# A nanobody against the UPF0235 protein OM076_24185

An arginine projects from a helix of the target, the UPF0235 protein OM076_24185 from Solirubrobacterales, and meets both framework and CDR3 residues of a 117-residue nanobody. All structures here are computed, and every change in binding is a model's prediction about the interface, not a measurement.

Target sequence: MTDVSVRLQPRARRDEVVGERAGAIVIRVTAPPVDGKANAALCALVARAAGVPPSRVSVVRGQTSRDKVVRVEGVDEELLKKALLSQSSN

Starting nanobody: QVQLAESGGGLVQPGGSLRLSCSASGGTSRINTMGWYRQAPGKQRELVASILLTVGDVTNYADSVKGRFTISRDNVEKRVYLEMNNLKPEDTAVYYCNAYKRLRDYWGQGTQVTVSS

Here is the predicted structure of the unmutated complex.
């Protein structure tokens, strides 16, 4: 299992992997931060970038905070970070 | 932008084998992941197998297909294969090729796989 630190920015104009800042990957999602929608959108984005089923991705810390820890099964940390950062628009 | 074409589906007996092929064309540079999803009647589309192209061709499989299915790719072109062995009736579904690039999914039109006695 691999944990990655994420700074989530909900209600964005588009989904976006912004970059890495202070050891966290900054991710924008269009979903609002209500009823777990932003967390679900984050998990879906991470699963797609890592090439794993959505059931292998969860928010394990910071459920109601912008600063979160996301857990991914079946992908190592360096590989996961590279996969996410390769999604950056530049 | 990215265009995907699948082939290799069909009807096969339980225990049989099929090989699916998918070619990607158009703007294929920087494709992060290619893979196969499937959707059976009344079920949600699910990941079957993926290959992460950005870092050494790392593969992942749904638990239900591990040991029976193998994803691989062409060394030169953006083409992926799904070798399916020991097929079961539960594998019956429409199989879709997928490419994931810059947070966007691209899908093929799907190919039917039917496993029936």
């Amino acid at each position: 299992m691999t944990d990655v630190s994420v700074r989530l920015q909900p209600r964005a104009r588009r989904d976006e992997v912004v970059g890495e800042r202070a050891g966290a990957i900054v991710i924008r999602v269009t979903a609002p931060p209500v009823d777990g929608k932003a967390n679900a959108a984050l998990c879906a984005l991470v699963a797609r970038a890592a090439g794993v089923p959505p059931s292998r991705v969860s928010v394990v810390r910071g459920q109601t905070s912008r600063d979160k820890v996301v857990r991914v099964e079946g992908v190592d940390e360096e590989l996961l970070k590279k996969a996410l950062l390769s999604q950056s628009s530049n | 932008q990215v265009q995907l074409a699948e082939s290799g589906g069909g009807l096969v007996q339980p225990g049989g084998s099929l090989r699916l092929s998918c070619s990607a064309s158009g703007g294929t540079s920087r494709i992060n992941t290619m893979g196969w999803y499937r959707q059976a009647p009344g079920k949600q589309r699910e990941l079957v197998a993926s290959i992460l192209l950005t870092v050494g061709d790392v593969t992942n499989y749904a638990d239900s297909v591990k040991g029976r299915f193998t994803i691989s790719r062409d060394n030169v072109e953006k083409r992926v294969y799904l070798e399916m062995n020991n097929l079961k009736p539960e594998d019956t579904a429409v199989y879709y090729c997928n490419a994931y690039k810059r947070l966007r999914d691209y899908w093929g039109q799907g190919t039917q796989v039917t496993v029936s006695s």

Numbering runs sequentially along each chain, without an antibody scheme. That arginine is the target's R48, which starts out hydrogen-bonded to the binder's Y37 and N98 and paired with its D105. Nearby lie the target's A49, a loop beginning at G51, and a helix ending in S86 and Q87. Each candidate carries one mutation and is compared with the parent sequence, the best design up to that point.

## The CDR3 and CDR1 loops

What is the verdict on R to K at position 102, in the binder's CDR3? Favourable: predicted binding goes up. Arginine rests against the target's S89 and makes a backbone hydrogen bond to Q87, whereas lysine only grazes Q87. Both are positively charged, and the thinner contacts do not explain the gain. K102 joins the parent sequence.

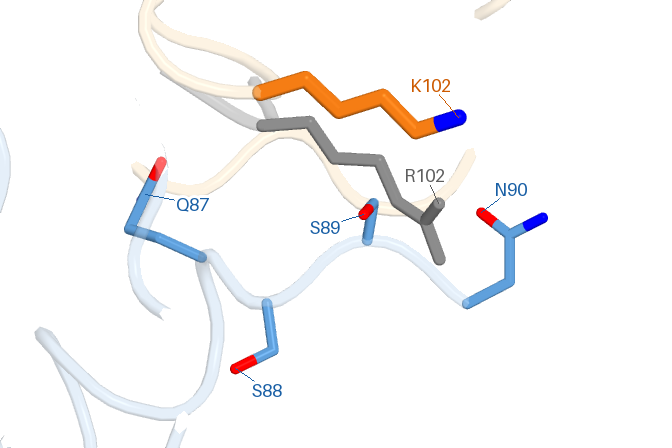
R to K at position 102 beside target Q87, S88, S89 and N90, with the old side chain gray, the new one orange and the target's residues blue. Dashes in these pictures mark polar contacts in a single prediction; a bond that most other predictions lack is treated as absent in the text.

Does T to Y at position 33, in CDR1, bind better or worse than the parent sequence? Much worse, by prediction. Threonine just brushes the target's R48, A49 and G51, and with tyrosine the model cannot place the binder reliably. A light contact need not mean spare room, and the ring is probably too large here. T33 stays.

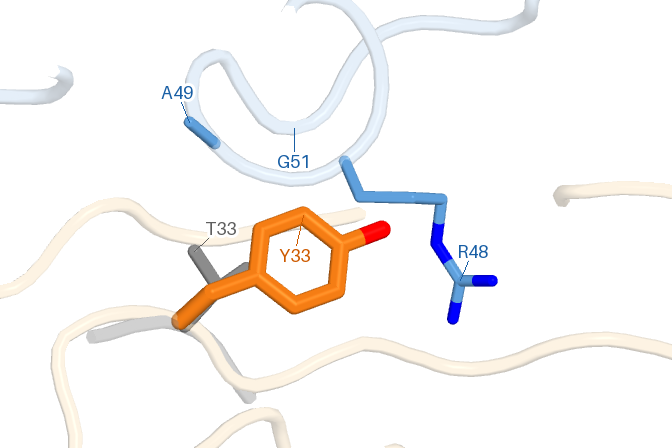
T to Y at position 33, overlaid on the parent's pose near target R48, A49 and G51.

If we introduce L to M at position 103, should the binder improve? No, expect a decline. This CDR3 leucine nestles against the target's D15, E16, L45 and Q87, and its backbone hydrogen-bonds to Q87. The methionine candidate has no dependable bound arrangement. Both residues are hydrophobic, so leucine's branched, less flexible shape may be what suits the spot. L103 is kept.

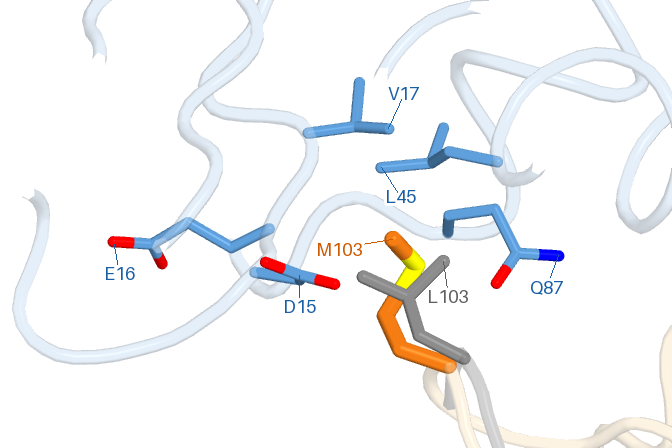
L to M at position 103, with target D15, E16, V17, L45 and Q87.

Could you say whether Y to F at position 100, also in CDR3, improves affinity? Yes, predicted affinity rises. Either ring lies against the target's R48, A49 and Q87, so the hydroxyl appears dispensable. Meanwhile the binder's N32 trades a hydrogen bond to Q87 for one to the target's S86 backbone. Whether the gain comes from the less polar ring or from that rearrangement is unclear. F100 is carried forward.

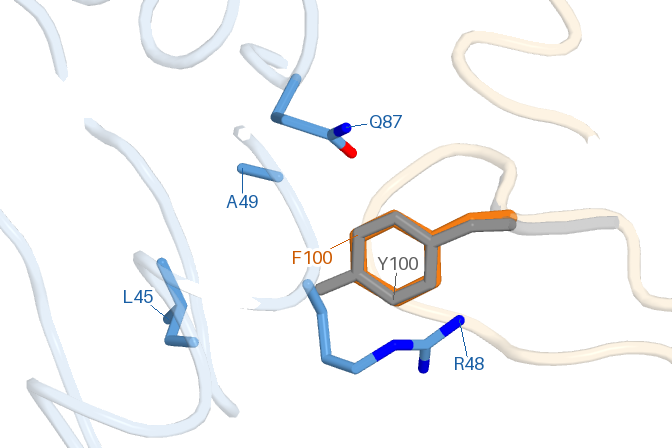
Y to F at position 100, with target L45, R48, A49 and Q87.

## The surface from R48 to G51

How would you judge S to D at position 50, in CDR2? Very unfavourable: modelled binding falls sharply. Serine sits against the target's G51 and hydrogen-bonds to its backbone, while aspartate leaves the binder's placement uncertain. Glycine has no side chain, so the chains can approach closely, and a larger, charged group probably fits poorly between them. The parent sequence keeps S50.

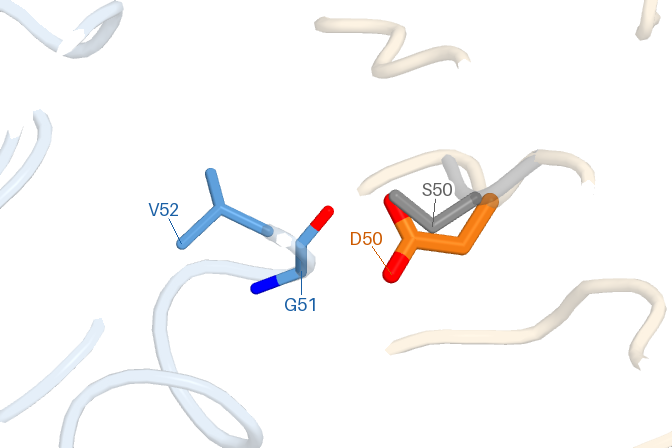
S to D at position 50, overlaid on the parent's pose beside target G51 and V52.

Suppose you could order the candidate with F to E at position 100: would it bind better or worse? Far worse, the model predicts. The ring's contacts with the target's R48, A49 and Q87 go, and no convincing complex emerges. Glutamate might seem a natural partner for R48, but that arginine already pairs with the binder's D105, and a carboxylate is likely a poor substitute for a broad nonpolar face. F100 remains.

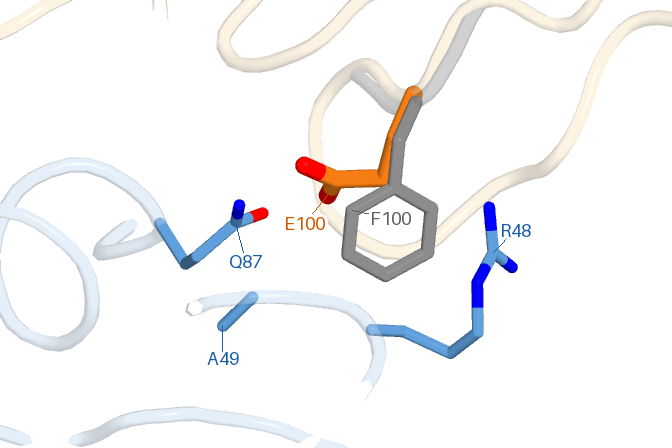
F to E at position 100, overlaid on the parent's pose near target R48, A49 and Q87.

Should we expect an improvement from F to N at position 100? No, a decline is predicted. Asparagine hydrogen-bonds to the target's Q87 but gives up the ring's packing on R48, A49 and Q87, and the binder's N32 loses its bond to the target's S86 backbone. The new polar contact apparently cannot repay those losses, and the mutation is dropped.

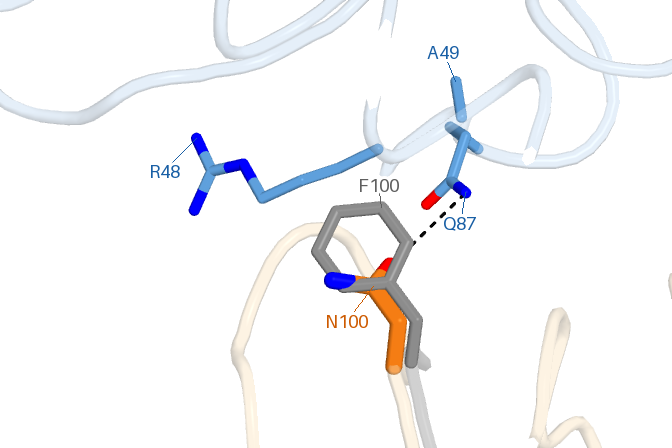
F to N at position 100, with target R48, A49 and Q87.

Does S to L at position 50 raise affinity for the target? No, computed affinity drops steeply. Serine's snug contact and hydrogen bond with the target's G51 give way to a complex the model cannot settle. Leucine is uncharged yet fares badly, like aspartate, which points to size as their shared problem. Serine is retained.

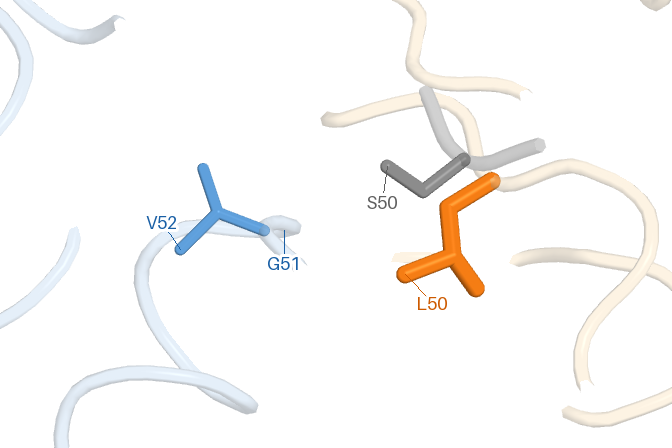
S to L at position 50, with target G51 and V52.

What verdict would you give T to L at position 33? Strongly unfavourable: predicted binding goes well down. Threonine lightly touches the target's R48 and A49, and leucine yields no trustworthy pose. With both an aromatic and an aliphatic replacement doing poorly, the position seems to need a compact residue, though threonine's hydroxyl or branching may also matter. T33 stays.

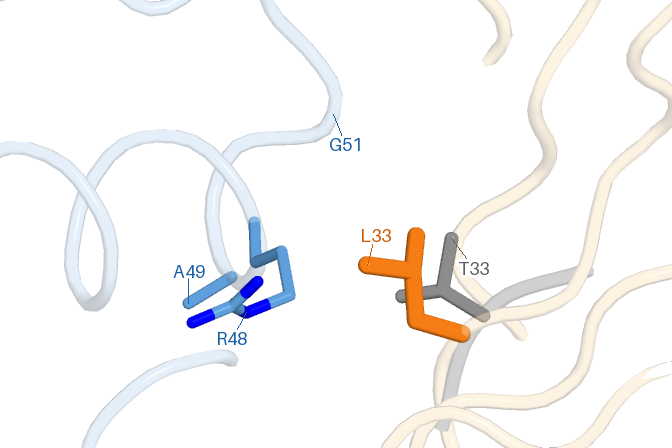
T to L at position 33, with target R48, A49 and G51.

## Contacts with S86, Q87 and G51

Is N to A at position 32, in CDR1, better or worse for binding? Neither: the prediction is about the same. Asparagine hydrogen-bonds to the side chain and backbone of the target's S86 and leans on Q87, whereas alanine hardly reaches either. Those bonds seem to add little, perhaps because water can satisfy the same groups. The parent sequence is unchanged.

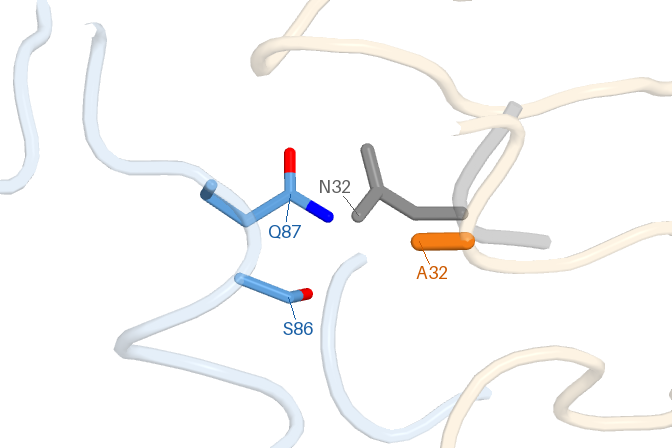
N to A at position 32, with target S86 and Q87.

Would K to G at position 102 improve the binder? No, expect weaker binding. In the current parent's model, lysine makes a backbone hydrogen bond to the target's Q87, which glycine only skims. The binder's N32 also shifts a bond from the target's S86 backbone to Q87. Glycine can form backbone bonds too, so its extra flexibility may be loosening CDR3. K102 is kept.

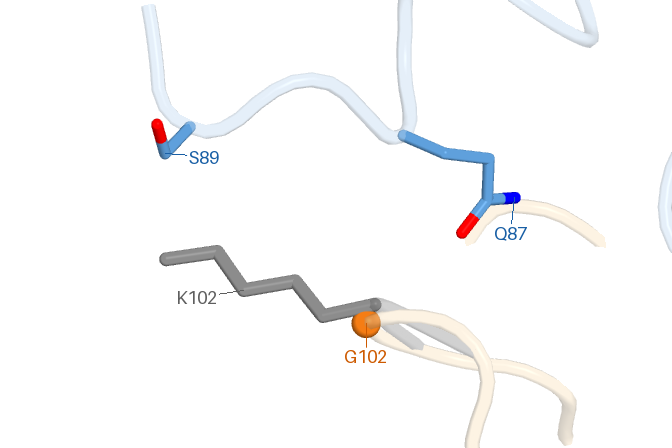
K to G at position 102, with target Q87 and S89.

Can you tell whether S to A at position 50 improves affinity? It does not; predicted affinity holds steady. Alanine still fits against the target's G51 but cannot hydrogen-bond to it. Elsewhere, the binder's N32 gains a bond to Q87 and its N60 gains one to the backbone of the target's A50, which may compensate. Alongside aspartate and leucine, this suggests that smallness matters more than the hydroxyl. S50 remains.

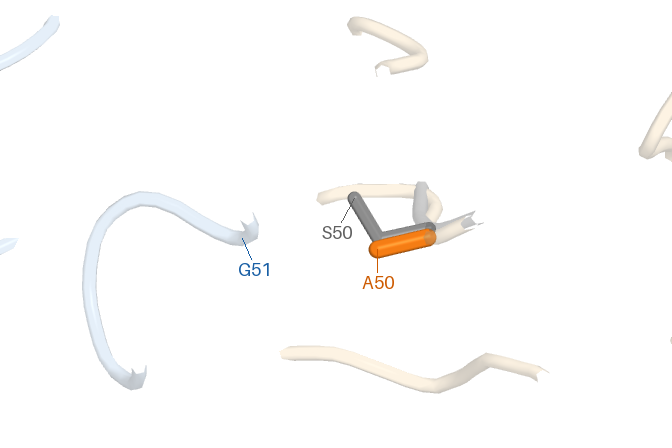
S to A at position 50, with target G51.

How does F to S at position 100 rate for binding? Very unfavourably, with a large predicted fall. Phenylalanine covers the target's R48, A49 and Q87, and with serine the model finds no reliable way to seat the binder. A small polar side chain presumably leaves that surface uncovered. The parent sequence keeps its ring.

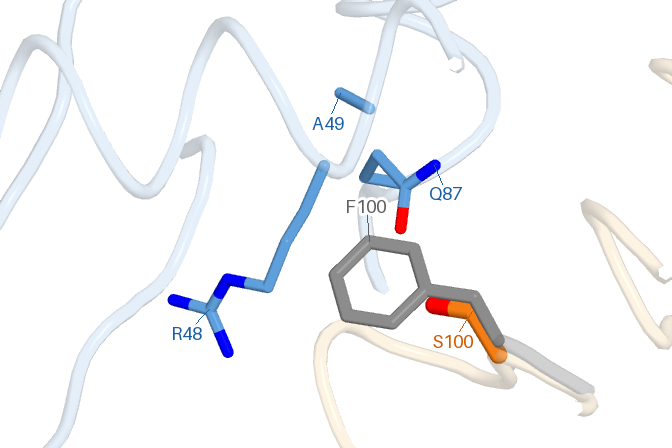
F to S at position 100, with target R48, A49 and Q87.

## Between S86 and R48

Would a candidate with N to P at position 32 bind better or worse? Much better, according to the model. Proline gives up asparagine's hydrogen bonds to the target's S86 and packs against S86 and Q87. The binder's T33 gains a hydrogen bond to the target's A49 backbone, its N60 gains one to the G51 backbone, and its F100 reaches the target's L45. The salt bridge from binder D63 to target R56 is lost.

Because alanine made no real difference, simply removing asparagine is unlikely to be the cause. Proline's ring restricts the backbone, and it may hold CDR1 in a shape that seats the whole interface better. P32 enters the parent sequence.

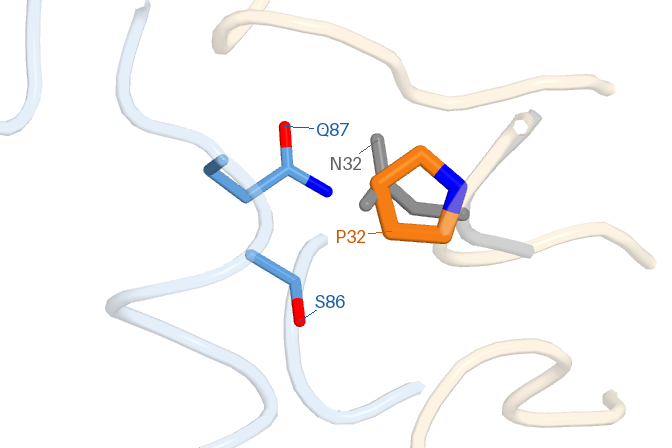
N to P at position 32, with target S86 and Q87.

With P32 in place, should F to E at position 100 improve the binder? No, expect a steep decline. Phenylalanine now lies against the target's L45, R48, A49 and Q87, with a backbone hydrogen bond to Q87, while glutamate again gives no credible pose. The stronger parent apparently still depends on nonpolar cover here, so F100 stays.

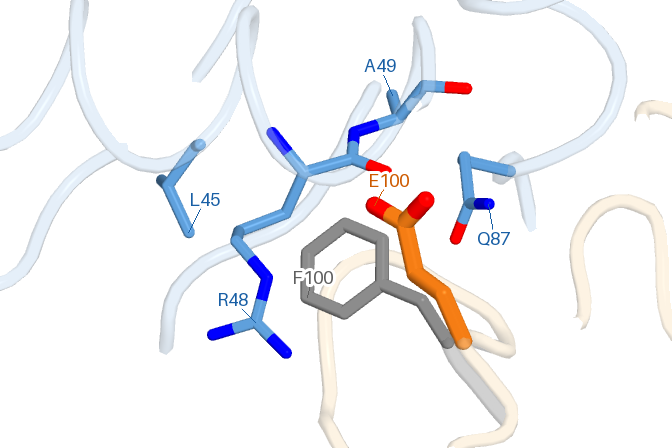
F to E at position 100, overlaid on the parent's pose near target L45, R48, A49 and Q87.

Does F to Y at position 100 improve affinity in this parent sequence? No, predicted affinity is about level. Tyrosine preserves the packing on the target's R48, A49 and Q87 and the backbone bond to Q87. It loses the L45 contact, and the binder's N60 loses its bond to the target's G51. Phenylalanine's earlier advantage thus seems to depend on context, while the value of a ring is consistent. F100 is retained.

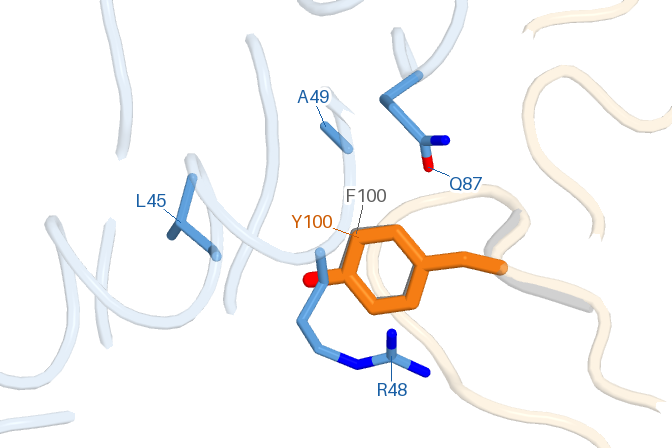
F to Y at position 100, with target L45, R48, A49 and Q87.

What is your verdict on T to A at position 54, in CDR2? Neutral: computed binding is flat. Threonine hydrogen-bonds to the target's S86, while alanine makes only glancing contact. As at position 32, a bond to S86 appears expendable. T54 stays.

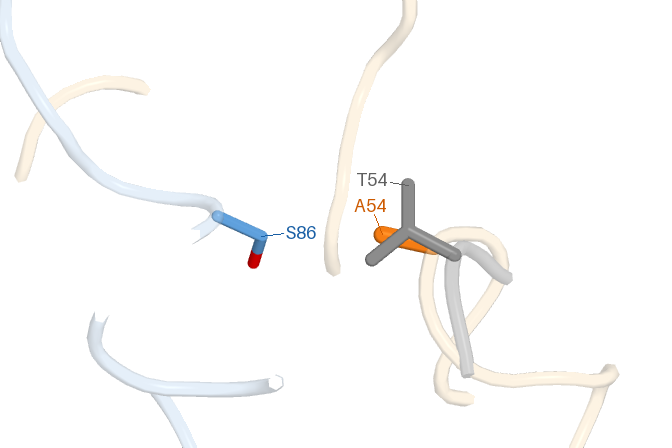
T to A at position 54, with target S86.

## What the target wants

The best design overall carries N to P at position 32, Y to F at position 100 and R to K at position 102. It is predicted to bind far better than the starting nanobody, with a confidently modelled interface.

Final nanobody: QVQLAESGGGLVQPGGSLRLSCSASGGTSRIPTMGWYRQAPGKQRELVASILLTVGDVTNYADSVKGRFTISRDNVEKRVYLEMNNLKPEDTAVYYCNAFKKLRDYWGQGTQVTVSS

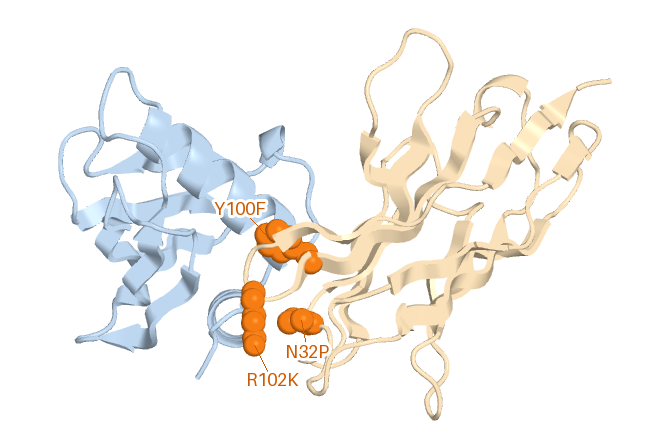
The whole final complex, with the target pale blue, the binder pale orange and the side chains that differ from the start as orange spheres.

The predictions favor an aromatic ring at binder position 100, covering the target's R48, A49 and Q87, and leucine over methionine at 103, beside the target's D15 to V17 and L45. They favor proline at 32 against the target's S86 and Q87, and lysine over arginine or glycine at 102. Positions 33 and 50, close to the target's backbone at A49 and G51, do best with small residues: threonine at 33, and serine or alanine at 50.

The binder's Y37, N98, D105 and W107 surround the target's R48. Its L47 meets the target's V52 and P53, and its V55 and V58 meet L79. None of these binder residues is varied, so their preferences remain untested.

The modelled results argue against bulk at 33 or 50, against a small polar or acidic residue at 100, and against trading close packing for a hydrogen bond.